Q: The starting design is a 65-residue minibinder: MSELAEEMYKEFRELGKNGGSDKEFKKVLKKYFELMPPDDDENWDIFLDGMAIFFETREEVKKQQ

Its target is a probable chorismate mutase from Rhodococcus: MTVQLDSPGIDTQGTASAAEAELGTLFAQVQELDAQILDVIKRRAELAQRIGAVAKESGASREAQAEEMAVLDRFGELGADGNTLAMTLLRLGRTRRG

How does the binder sit?

A: It has no reliable placement on the target. All structures and outcomes here are computed predictions, not measurements. Each variant is compared with the baseline, the best design so far.

Q: Is the variant with F33A and L48F a poorer binder than the start?

A: No, it is predicted to be about equivalent, so neither swap is kept. Ala33, in the binder's second helix, makes a backbone hydrogen bond to target Arg62. Phe48, in its third, rests against target Leu90, Arg91 and Arg94. These contacts bring no clear advantage.

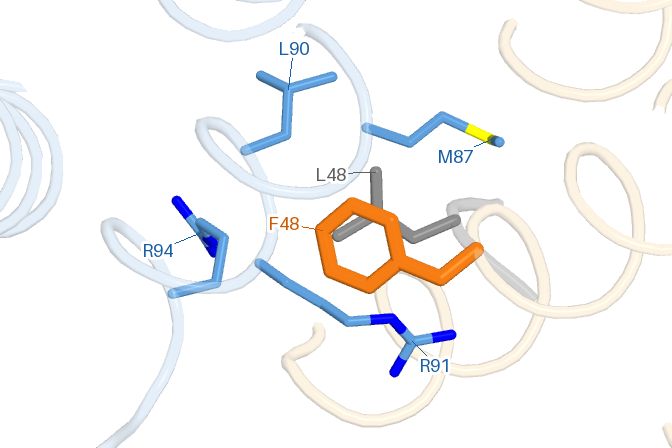
L48F beside target Met87, Leu90, Arg91 and Arg94, with the old side chain gray, the new one orange and target residues blue. These views use one predicted model apiece and draw its polar contacts as dashes; a bond that most other predictions lack is treated as absent in the text.

Q: What happens to binding with P38S?

A: Predicted binding stays put. Serine probably loosens this binder loop, but the placement remains uncertain, and the start stays the baseline.

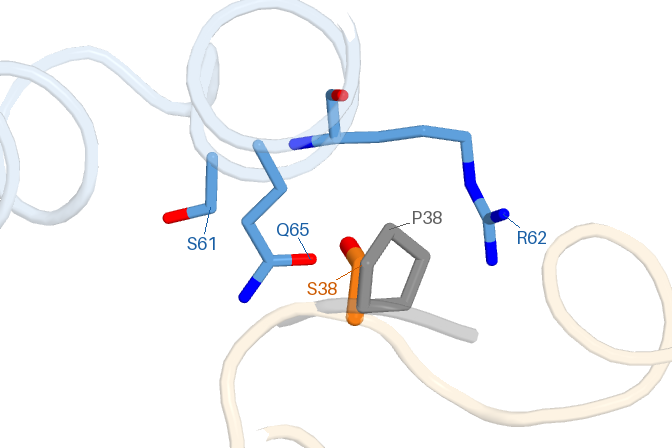
P38S with target Ser61, Arg62 and Gln65.

Q: Does P38E reduce the binder's hold?

A: No, the modelled hold is essentially unaffected. The glutamate lies against target Arg62, but no salt bridge appears despite their opposite charges. The proline stays.

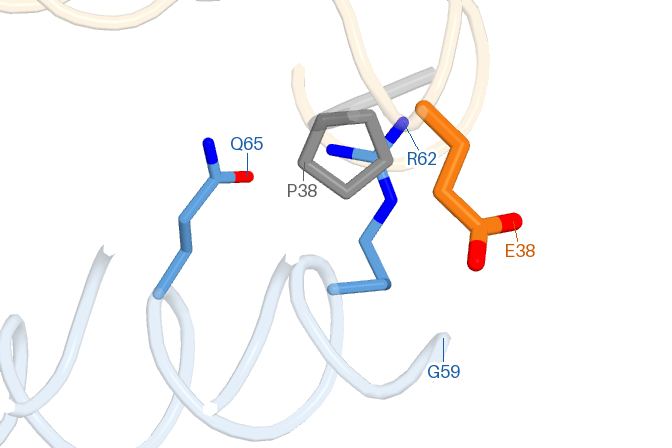
P38E with target Gly59, Arg62 and Gln65.

Q: How do W44Y and A52E affect the bound state?

A: It is predicted to be stabilised, making this the baseline. The binder's third helix now has a defined seat: Tyr44 packs against target Gln65, Met69 and Arg94 and hydrogen-bonds to target Glu68, while Glu52 forms a salt bridge with target Arg91. A hydroxyl-bearing ring and a complementary charge plausibly fix the orientation, though their contributions cannot be separated.

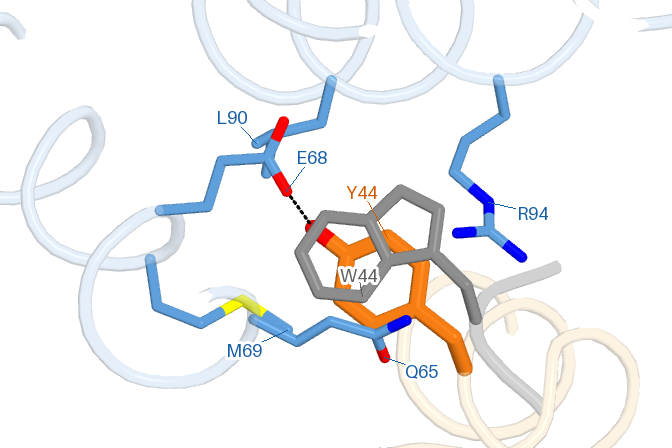
W44Y with target Gln65, Glu68, Met69, Leu90 and Arg94.

Q: Do L48Q and E52A improve binding?

A: No, predicted binding is far worse, with no dependable placement. Binder Leu48 normally nestles against target Met87, Leu90 and Arg91. Polar glutamine probably suits that greasy patch poorly, and alanine cannot keep the salt bridge to target Arg91.

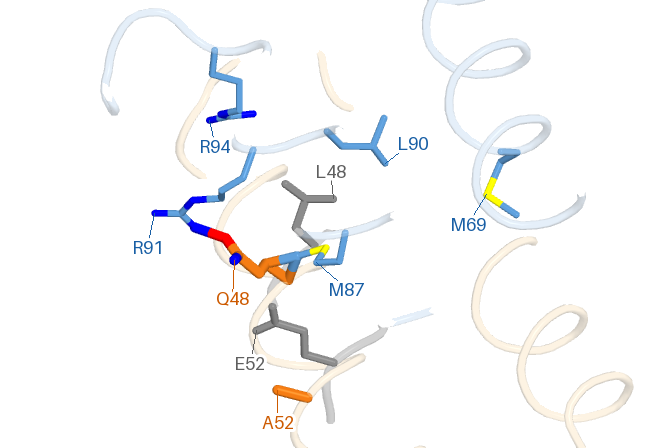
L48Q and E52A with target Met69, Met87, Leu90, Arg91 and Arg94.

Q: Is the variant with L48D and E59W a poorer binder?

A: Yes, it is predicted to be far poorer, and its position is unresolved. Aspartate brings charge to the leucine's hydrophobic seat, where burial is probably costly. Tryptophan also adds bulk where binder Glu59 meets target Ala80.

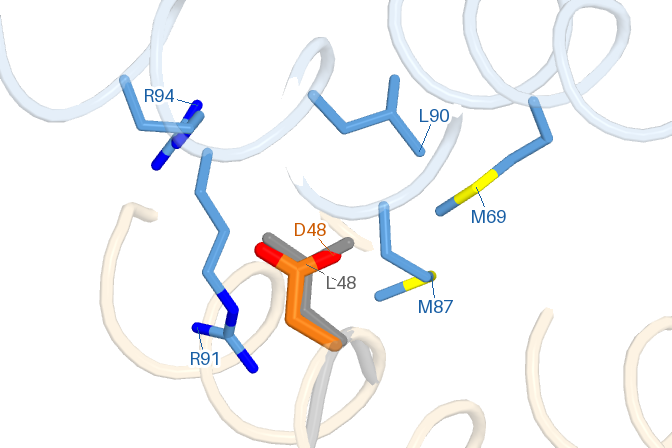
L48D, overlaid on the baseline pose, with target Met69, Met87, Leu90, Arg91 and Arg94.

Q: What happens with K30E, F33L and M51I?

A: Predicted binding decreases, and the docking becomes uncertain. In the baseline, binder Lys30 has no steady contact, Phe33 touches target Ala66, and Met51 lies against target Met69 and Met87. Branched isoleucine may fit there less readily than flexible methionine, but any of the swaps could be responsible.

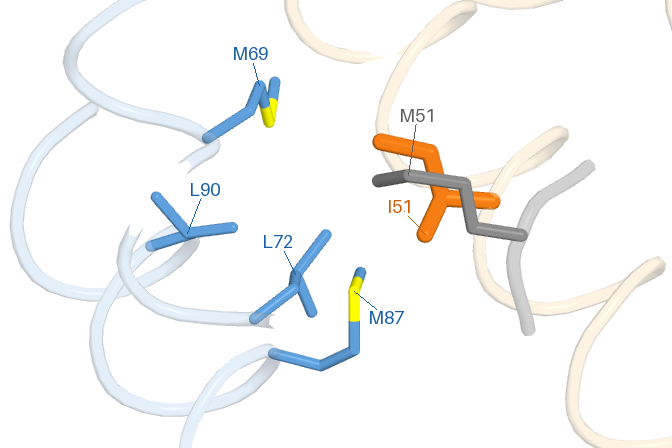
M51I with target Met69, Leu72, Met87 and Leu90.

Q: Do L48Y, M51V and E52M reduce the hold?

A: Yes, the computed hold is reduced, with no clear pose. Tyrosine enlarges the side chain facing target Leu90, valine shortens the one reaching target Met69 and Met87, and methionine removes the charge paired with target Arg91. Both packing and charge pairing probably suffer.

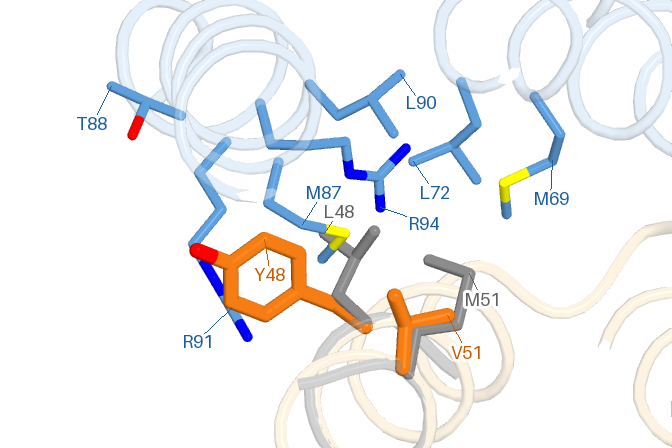
L48Y and M51V, overlaid on the baseline pose, with target Met69, Leu72, Met87, Thr88, Leu90, Arg91 and Arg94.

Q: How would you characterise the impact of L48D and R58L?

A: The modelled bound state is greatly destabilised and loses its defined placement. Binder Arg58 only grazes target Asn83, so the likelier cause is again aspartate facing target Met87 and Leu90.

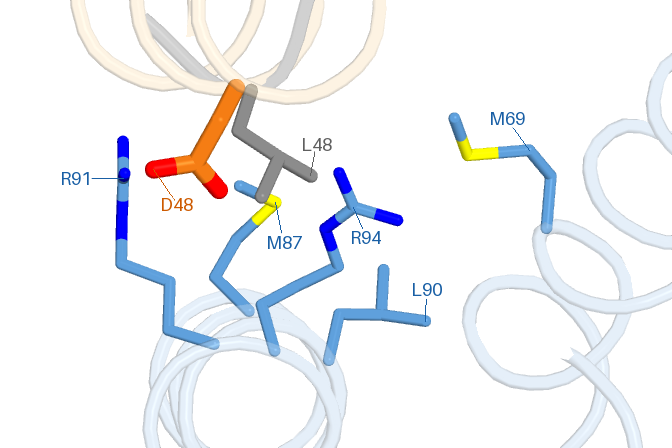
L48D, overlaid on the baseline pose, with target Met69, Met87, Leu90, Arg91 and Arg94.

Q: Do A5E and Y9L improve binding?

A: Yes, predicted binding improves, and both join the baseline. These positions in the binder's first helix have no steady target contact before or after. Binder Met36 gains a backbone hydrogen bond to target Arg62, which suggests an indirect effect, but the contacts do not explain how.

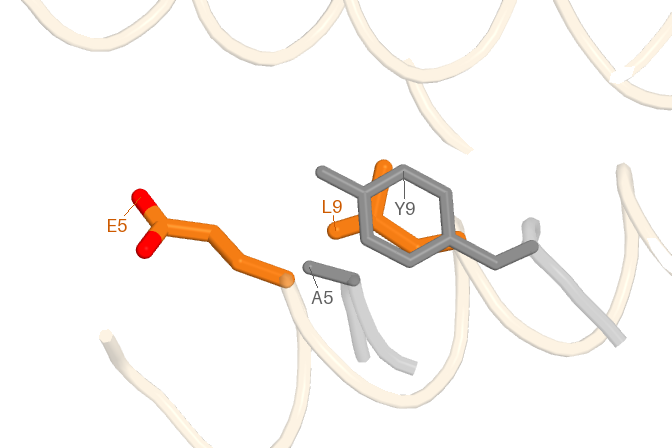
A5E and Y9L, with no target residue near enough to draw.

Q: Is the variant with F25L, M36D and F47Y a poorer binder?

A: Yes, far poorer by prediction, without a trustworthy pose. In the baseline, binder Phe25 leans on target Leu72, loop residue Met36 has its backbone bond to target Arg62, and Phe47 brushes target Met69. Shrinking one hydrophobic side chain and making two more polar may disturb the interface or the binder's own packing.

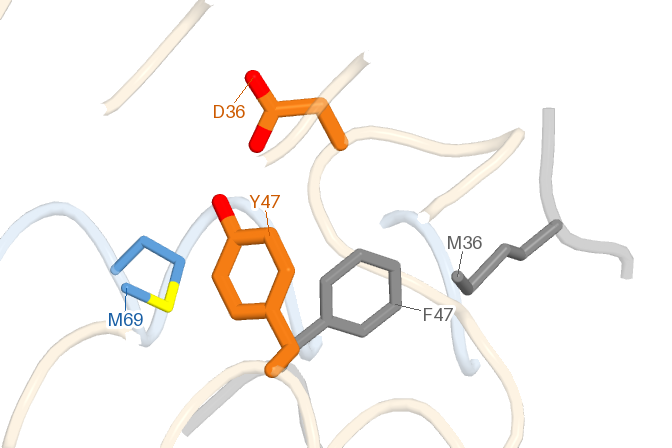
F47Y and M36D with target Met69.

Q: What happens to binding with F33L and E60A?

A: It is predicted to decrease. Binder Phe33 spans target Arg62, Gln65, Ala66 and Met69, with a backbone hydrogen bond to that arginine, whereas leucine keeps only the alanine contact. That may explain the drop, although binder position 60, without steady contacts either way, could matter indirectly.

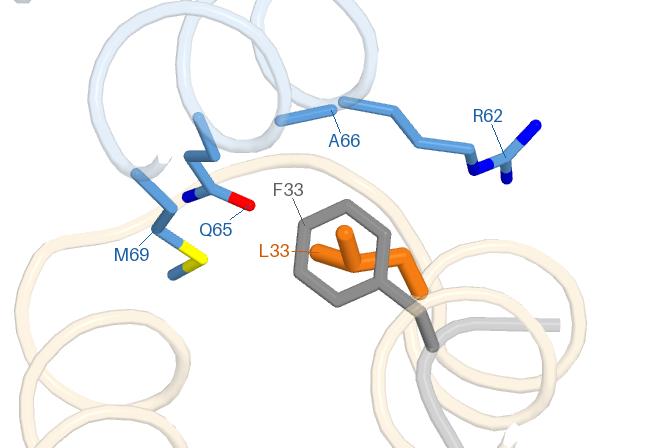
F33L with target Arg62, Gln65, Ala66 and Met69.

Q: Do L29I, F33L and M36L reduce the hold?

A: No, the predicted hold becomes far firmer, and all three enter the baseline. Binder Ile29 still touches target Met69, Leu33 meets target Gln65 and Ala66, and Leu33 and Leu36 both keep backbone bonds to target Arg62. Binder Asp39 gains contact with target Lys56, while Phe25 leaves target Leu72. The second helix and loop may resettle together, so the value of F33L seems to depend on its neighbours.

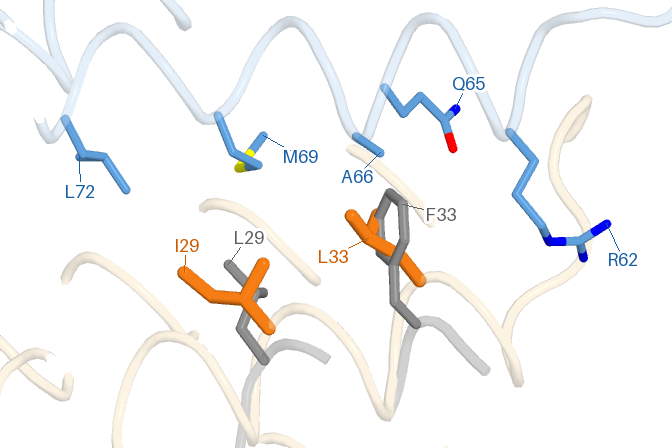
F33L and L29I with target Arg62, Gln65, Ala66, Met69 and Leu72.

Q: How do I29L, D39K and E52S affect the bound state?

A: It is predicted to be strongly destabilised. Binder position 29 keeps touching target Met69, but Lys39 loses the aspartate's contact with target Lys56 and hydrogen bond to target Ser61, perhaps through charge repulsion. Binder Ser52 gives up packing against target Met87 and offers target Arg91 a hydrogen bond instead of a salt bridge. Contacts gained elsewhere do not compensate.

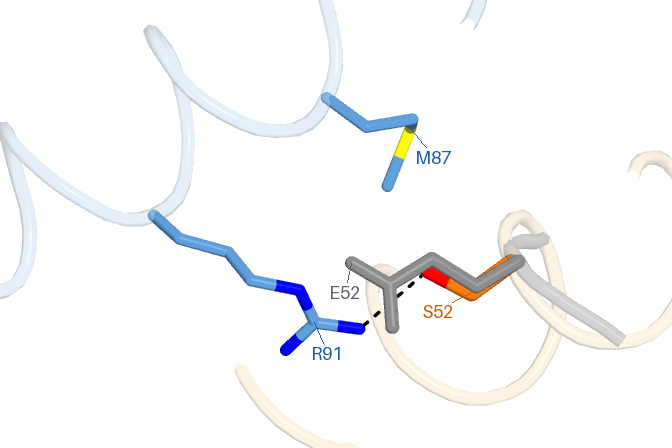
E52S with target Met87 and Arg91.

Q: Does Y44N improve binding?

A: No, it makes predicted binding worse. Asparagine hydrogen-bonds to target Gln65 and still touches target Arg94, but loses target Glu68 and Met69. The salt bridge from binder Asp41 to target Arg94 also disappears. This lone swap suggests that tyrosine's reach and ring surface matter.

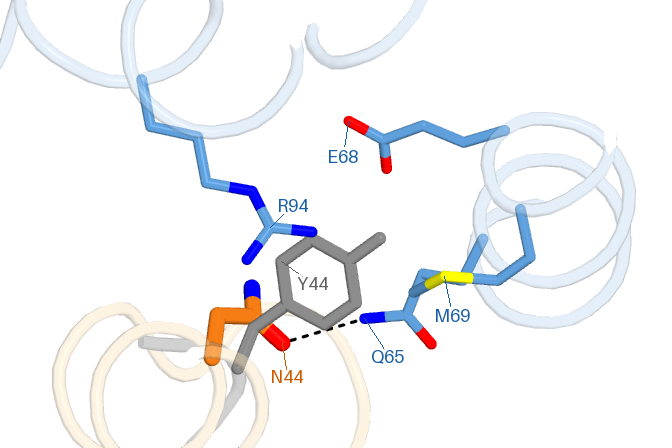
Y44N with target Gln65, Glu68, Met69 and Arg94.

Q: What happens with N43A?

A: Predicted binding increases, and the swap joins the baseline. Neither side chain steadily touches the target, so contacts offer no explanation. Alanine favors helices and may steady the beginning of the binder's third helix, beside Tyr44.

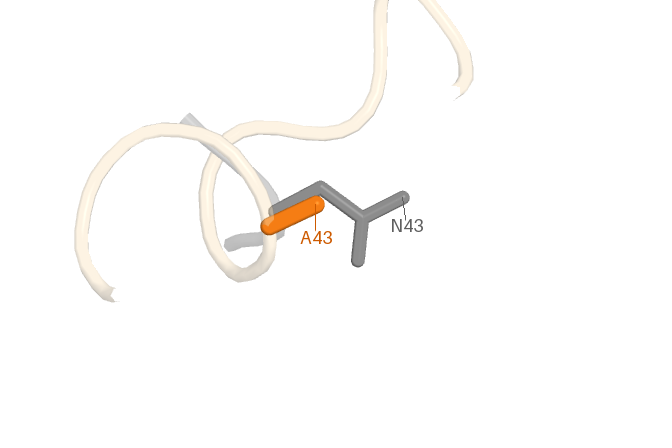
N43A, with no target residue near enough to draw.

Q: Do Y44Q and M51W reduce the hold?

A: Yes, the modelled hold is greatly reduced. Binder Gln44 hydrogen-bonds to target Gln65 and Arg94 but loses target Glu68 and Met69. Binder Trp51 keeps target Leu72 and Met87, trading target Met69 for Leu90. The salt bridge from binder Asp41 to target Arg94 goes too. Losing one ring and adding a bulkier one elsewhere may shift the helix.

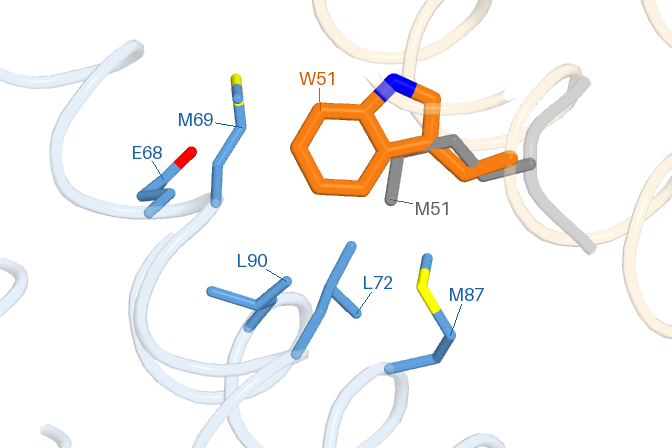
M51W with target Glu68, Met69, Leu72, Met87 and Leu90.

Q: Which design is best overall?

A: The one carrying A5E, Y9L, L29I, F33L, M36L, N43A, W44Y and A52E. It has a confidently modelled interface and is predicted to bind far better than the start: MSELEEEMLKEFRELGKNGGSDKEFKKVIKKYLELLPPDDDEAYDIFLDGMEIFFETREEVKKQQ

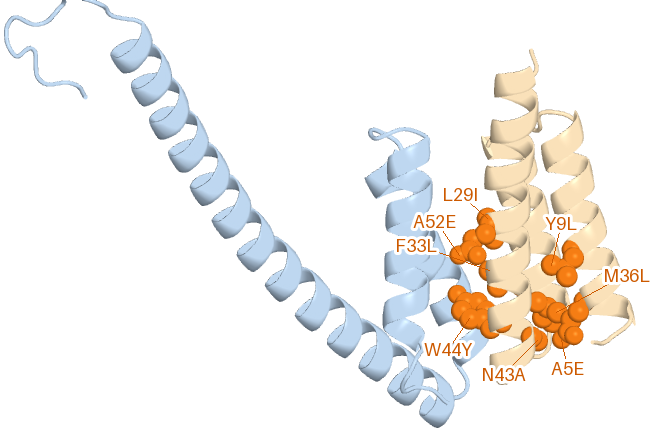
The final complex, with the target pale blue, the binder pale orange and side chains that differ from the start as orange spheres.

Q: What does this target want from a binder?

A: The predictions favor a hydrophobic helix face edged with acids. Binder Phe47, Leu48, Met51 and Phe55 cover the patch formed by target Met69, Leu72 and Met87. Binder Asp41 and Asp45 pair with target Arg94, and Asp49 and Glu52 with target Arg91. Binder Tyr44 supplies both ring packing and a hydrogen bond to target Glu68.

Alongside, they favor aliphatic Ile29, Leu33 and Leu36 as a set on the binder, along the target's stretch from Arg62 to Met69. Binder Asp39 meets target Lys56 and Ser61, and binder Lys26 pairs with target Asp73. Positions outside the interface can help too, as binder Ala43 shows.

The clearest thing to avoid is a small amide in place of binder Tyr44. On evidence from combined swaps only, the predictions also disfavor polar or charged residues at binder position 48, branched or bulky replacements for Met51, and losing the acids at 39 and 52.